# Recognition of a DUF669 domain-containing protein by a minibinder

The target is a DUF669 domain-containing protein from Eubacteriales, possibly a single domain of it.

Target sequence: MIRKPKNWENVKAATERIQLPVGGYIVKIVAAKTVSYNTDMGGQIDRLEIALDIAEGEYKGFYQADYDSGKRQSEDYKWKGVLRQYLPMEDGSENDEWRKSSLKAMMEAIEDSNGGYRYDWDKPESQLKGKTVGCVFRLEEWAMNDKKGWKAQPFKFVPVEAIHSGKFKIPKFKPHKDYQNDTPDNFQSDSRPASSAPAPSAYDPIDDEGDLPF

The starting design is a helical minibinder of 94 residues: DDDDDDMDPNEMAEMYDVIVELRKALGPTKADKIFKEMYKAVKKNKVKKFKKKMKALKKKRPEVYDHVLDLYFDILAMGAKALERIMKAIAAEQ

The site includes a target helix bearing Glu94, Asn95, Trp98 and Arg99, strand residues Arg84 to Tyr86, Arg138 and Phe155, and a loop that runs through Lys174, Pro175 and Lys177. All structures and binding effects here are computed, not measured, and may be mistaken.

## 1. p.Phe73Ala

Binder Phe73, in helix 4, rests against target Pro175 and Lys177. Its replacement by alanine is predicted to stabilize the complex greatly, and the variant becomes the running best.

Ala73 touches only Pro175. Binder Val47 gains contact with target Gln180, while binder Asp70 loses its salt bridge to Lys177. The aromatic ring may have been too bulky for the helix to settle against this loop.

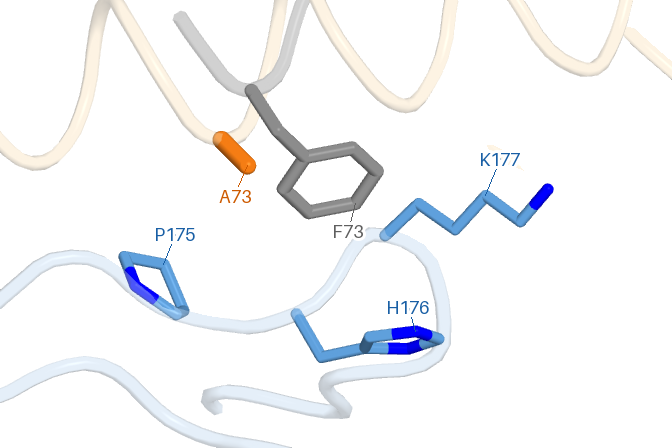
Binder p.Phe73Ala beside target Pro175, His176 and Lys177, with the old side chain gray, the new one orange and target residues blue. Dashes in these pictures mark polar contacts in a single prediction; the text goes by what most predictions agree on, which may be fewer bonds.

## 2. p.Lys53Leu

Binder Lys53, in helix 3, has no persistent contact with the target. With leucine here, predicted affinity is lower, and the mutation is dropped.

Leu53 makes no steady contact either, but the binder shifts and loses interactions with target Tyr179 and Gln180. The effect is presumably indirect.

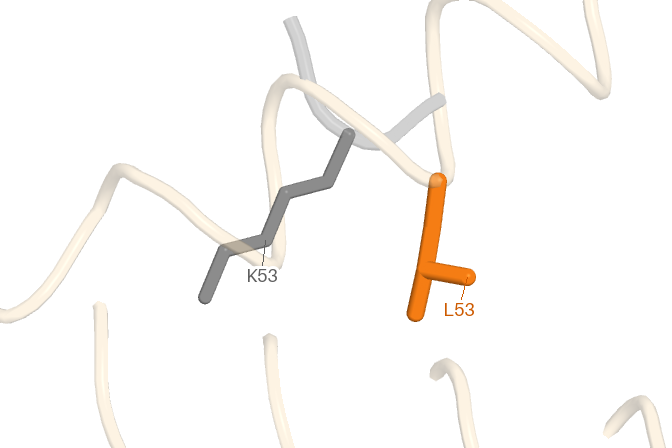
Binder p.Lys53Leu, with the old binder laid onto the new pose and no target residue near enough to draw.

## 3. p.Tyr39Glu

In helix 2, binder Tyr39 lies against the target's last residues, Leu212, Pro213 and Phe214. Glutamate leaves predicted affinity essentially unchanged and is not kept.

Glu39 finds no stable partner, and binder Lys36 and Leu83 also release this tail, suggesting that its hydrophobic contacts contribute little.

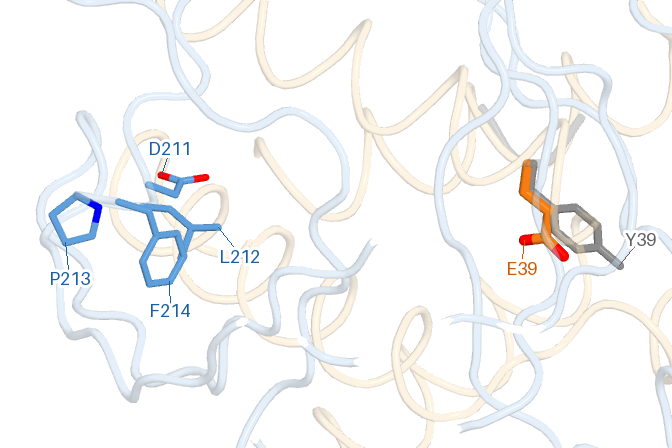
Binder p.Tyr39Glu with target Asp211, Leu212, Pro213 and Phe214.

## 4. p.Glu93Gln

Binder Glu93, in helix 5, touches target Ser93 and hydrogen-bonds to the backbone of target Glu94. Glutamine is expected neither to help nor to hurt, so the running best stands.

Gln93 retains the serine contact but loses the hydrogen bond, apparently at little net cost.

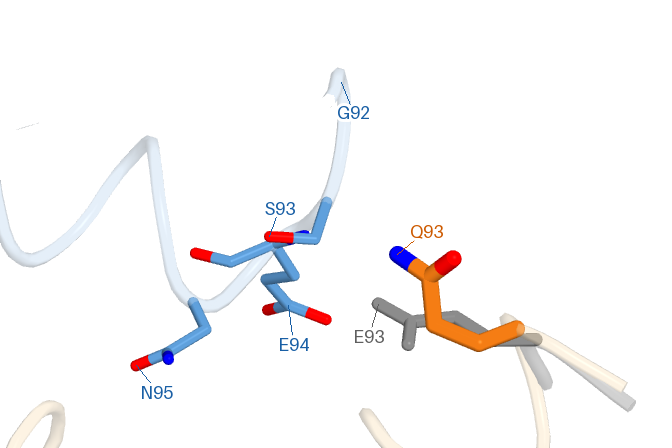
Binder p.Glu93Gln with target Gly92, Ser93, Glu94 and Asn95.

## 5. p.Glu14Gln and p.Asp74Ser

Binder Glu14, in helix 1, leans on target Tyr86, and binder Asp74, in helix 4, forms a salt bridge with target Lys174. Together the mutations are expected to enhance affinity, and both enter the running best.

Gln14 adds a hydrogen bond to Tyr86, while Ser74 only grazes Lys174. Binder Ala89 gains contact with target Trp98. The new hydrogen bond may contribute, but neither mutation can be credited alone.

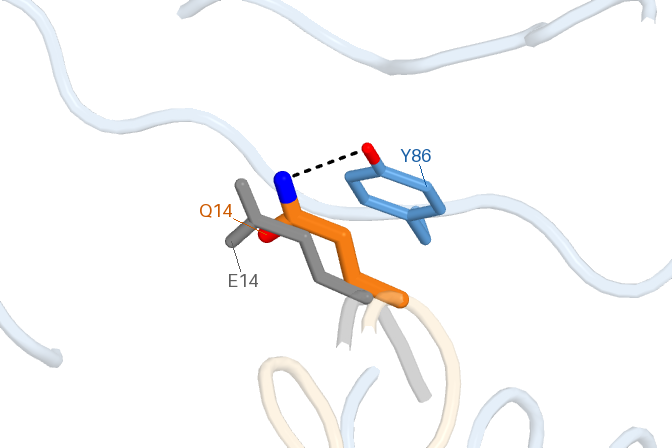
Binder p.Glu14Gln with target Tyr86.

## 6. p.Asn10Val

From helix 1, binder Asn10 hydrogen-bonds to target Gln85 and to the backbone of Arg84 and Tyr86. Valine is predicted to destabilize the complex severely and is rejected.

The variant has no reliably modelled binding position. An amide can both donate and accept hydrogen bonds along a strand, whereas valine does neither, so an anchor has probably been removed.

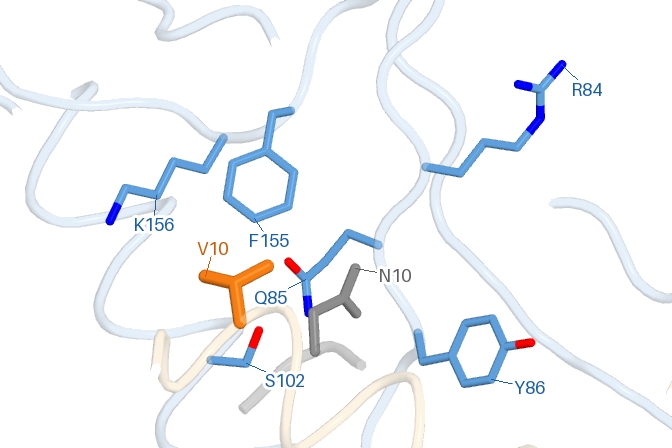
Binder p.Asn10Val with target Arg84, Gln85, Tyr86, Ser102, Phe155 and Lys156.

## 7. p.Glu93Gln

This mutation returns on the updated running best, where binder Glu93 still contacts target Ser93 and the Glu94 backbone. Predicted affinity hardly moves, and glutamate stays.

As before, Gln93 touches the serine but lacks the hydrogen bond.

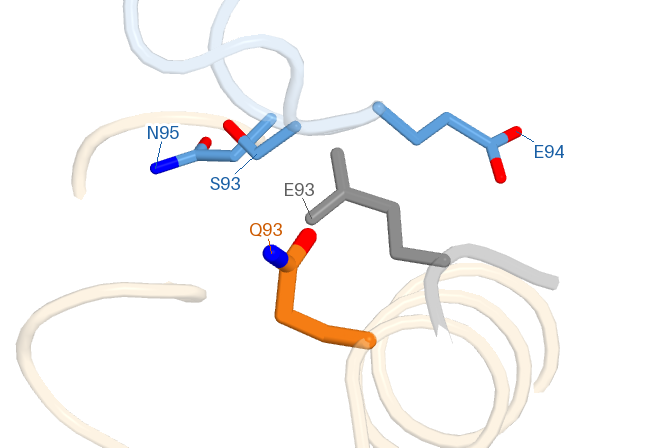
Binder p.Glu93Gln with target Ser93, Glu94 and Asn95.

## 8. p.Glu93Asp

The same binder glutamate, lying against target Ser93 and bonded to the Glu94 backbone, is shortened by one methylene. Predicted affinity is higher, and Asp93 is carried forward.

Aspartate preserves both interactions and also packs against target Glu94. Since glutamine and glutamate perform alike, the benefit probably comes from a shorter reach that holds the carboxylate snugly near the start of the target helix.

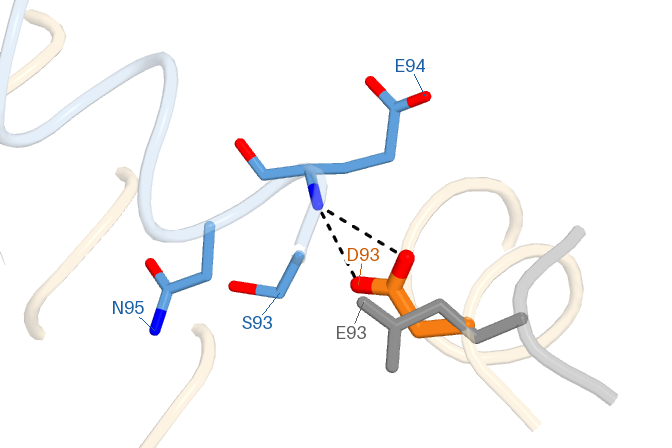
Binder p.Glu93Asp with target Ser93, Glu94 and Asn95.

## 9. p.Asp6Met

Binder Asp6, in the N-terminal loop, has no lasting target contact in the running best. Methionine has no appreciable effect on predicted affinity and is not adopted.

Met6 also stays unengaged, so its hydrophobic side chain seems to find nothing to bury against.

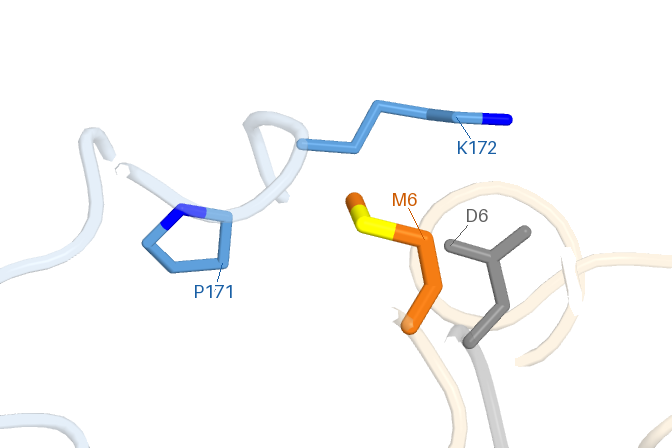
Binder p.Asp6Met with target Pro171 and Lys172.

## 10. p.Ala73Phe and p.Asp93Glu

Two starting residues are restored. Binder Ala73 touches target Pro175, and binder Asp93 engages target Ser93 and Glu94. The double reversion is expected to reduce affinity sharply and is discarded.

Phe73 reaches Lys177 again, but binder Asp66 and Leu69 lose that lysine, and binder Leu76 loses Pro175. Glu93 keeps its hydrogen bond but no longer packs on target Glu94. The loss cannot be apportioned, though it agrees with variants 1 and 8 and suggests that the ring displaces its neighbors' contacts.

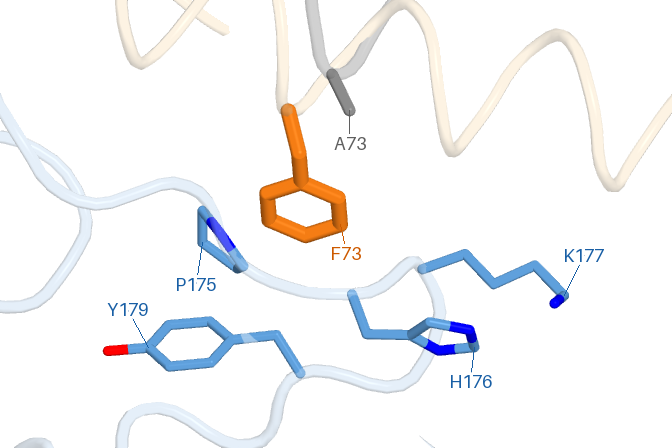
Binder p.Ala73Phe with target Pro175, His176, Lys177 and Tyr179.

## 11. p.Asp17Ala and p.Leu69Asp

Binder Asp17, in helix 1, hydrogen-bonds to target Asn95 and pairs with Arg99. Binder Leu69, in helix 4, lies along target Lys177. The two mutations are predicted to destabilize the complex, and neither is retained.

The binder shifts, and Ala17 loses both polar interactions. Asp69 still touches Lys177 and bonds to the backbone of target Asp178, but sits near that residue's negative charge. The lost interactions, the repulsion or both could be responsible.

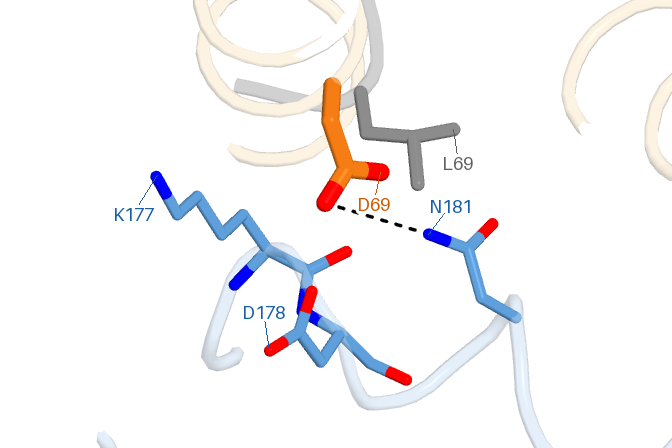
Binder p.Leu69Asp with target Lys177, Asp178 and Asn181.

## 12. p.Pro9Met

Binder Pro9, in helix 1, nestles against target Trp98 and Ser102. With methionine, predicted affinity is about the same, and proline remains.

Met9 keeps only the tryptophan contact, while the backbone of binder Leu76 gains a hydrogen bond to target Lys172. Either nonpolar residue appears adequate beside the indole ring.

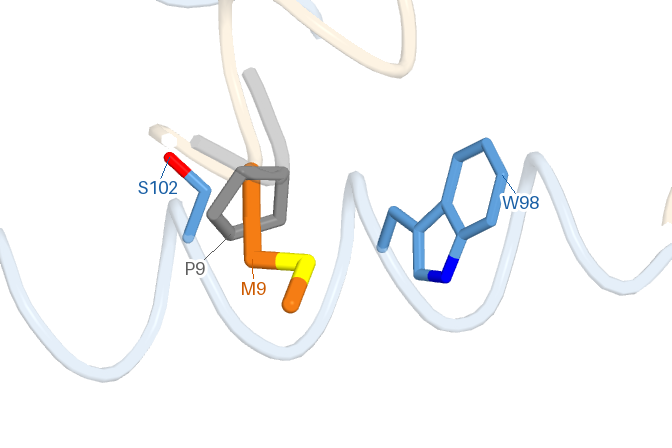
Binder p.Pro9Met with target Trp98 and Ser102.

## 13. p.Glu11His

Also in helix 1, binder Glu11 forms a salt bridge with target Arg138. Histidine is expected to make little difference and is not taken up.

His11 trades the bridge for contact with target Phe155, and binder Asp6 gains a hydrogen bond to the target's Lys172 backbone. These changes may offset one another.

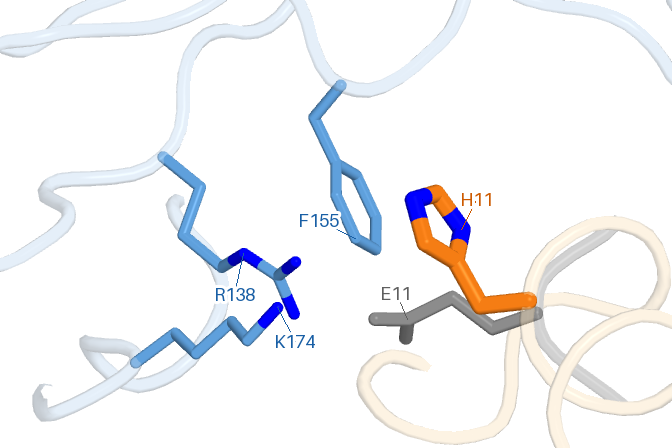
Binder p.Glu11His with target Arg138, Phe155 and Lys174.

## 14. p.Asp6Arg and p.Ala89Lys

Binder Asp6 has no steady partner, whereas binder Ala89, in helix 5, sits against target Glu94 and Trp98. The pair is expected to hurt, leaving the running best unchanged.

Arg6 brings positive charge close to target Lys172. Lys89 keeps the alanine's contacts without forming a salt bridge to Glu94, and binder Asp93 loses target Ser93. Repulsion at position 6 and crowding at 89 are both plausible.

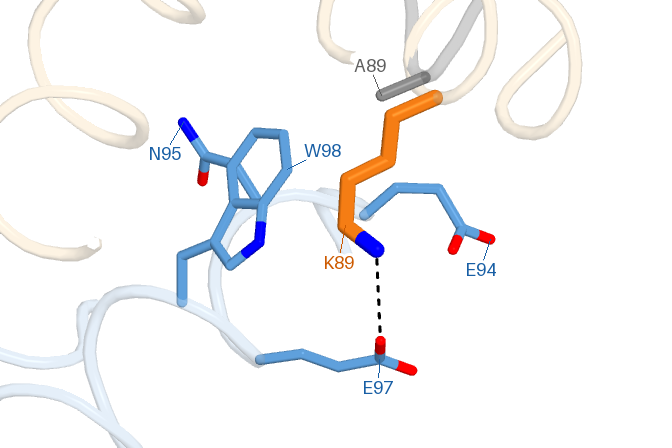
Binder p.Ala89Lys with target Glu94, Asn95, Glu97 and Trp98.

## 15. p.Tyr16His

Binder Tyr16, in helix 1, packs against target Asn95 and Trp98. Predicted affinity is lower with histidine, so tyrosine stays.

His16 keeps both contacts and adds a hydrogen bond to Asn95, but binder Asp66 loses its salt bridge to target Lys177, and binder Asp93 packs less fully. The smaller, more polar ring may cover the tryptophan less well.

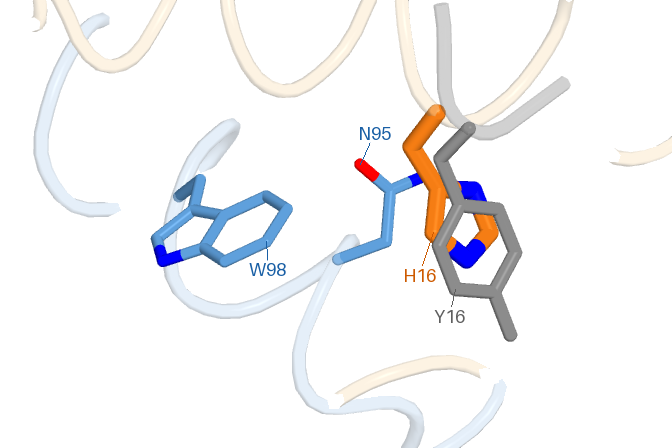
Binder p.Tyr16His with target Asn95 and Trp98.

## 16. p.Asp5Gly and p.Ala89Glu

Binder Asp5, in the N-terminal loop, holds no steady contact, and binder Ala89 touches target Glu94 and Trp98. These mutations are expected to reduce affinity and are set aside.

Gly5 just brushes target Lys172. Glu89 places a negative charge beside target Glu94, against which binder Asp93 no longer packs. As in variant 14, a long side chain at 89 disturbs Asp93 or at least accompanies its disturbance, hinting at limited room, but neither variant isolates this position.

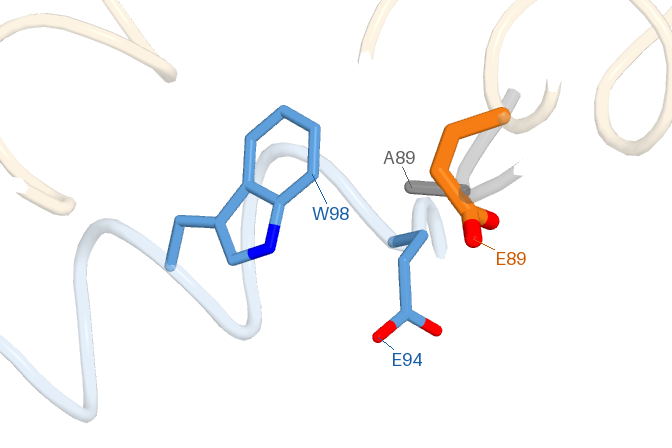
Binder p.Ala89Glu with target Glu94 and Trp98.

## The final design and what the target favors

The overall best is variant 8, carrying p.Glu14Gln, p.Phe73Ala, p.Asp74Ser and p.Glu93Asp. Its predicted affinity is far higher than at the start, and its interface is modelled with confidence, although Gln14 and Ser74 hold no steady contacts in it.

Final sequence: DDDDDDMDPNEMAQMYDVIVELRKALGPTKADKIFKEMYKAVKKNKVKKFKKKMKALKKKRPEVYDHVLDLYASILAMGAKALERIMKAIAADQ

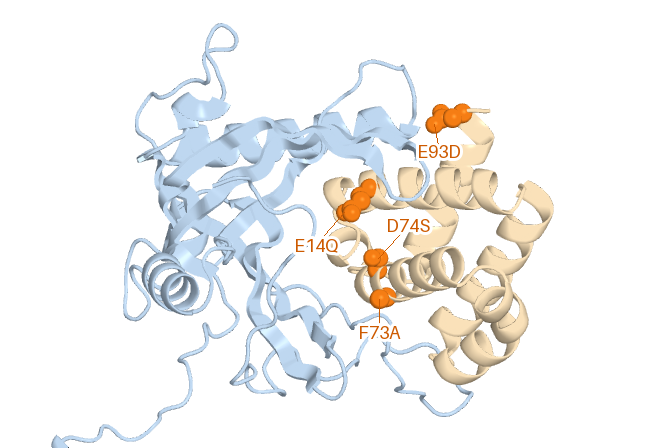
The final complex, with the target pale blue, the binder pale orange and side chains that differ from the start as orange spheres.

The predictions favor an amide at binder position 10 to hydrogen-bond with the target's Arg84 to Tyr86 strand, and tyrosine at 16 against target Trp98, which binder Pro9, Met12, Ile86 and Ala89 also surround. They favor a small residue at 73, with binder Asp66, Leu69 and Leu76 engaging the target's Pro175 to Tyr179 loop, and a short acid at 93 for the backbone of target Glu94. With less certainty, they support keeping binder Asp17 opposite target Asn95 and Arg99, and alanine at 89.

Binder positions 9, 11 and 39 tolerate the substitutions tried. The predictions disfavor valine at 10, an aromatic ring at 73, histidine at 16 and leucine at 53, and they tentatively caution against placing like charges beside target Glu94, Lys172 or Asp178.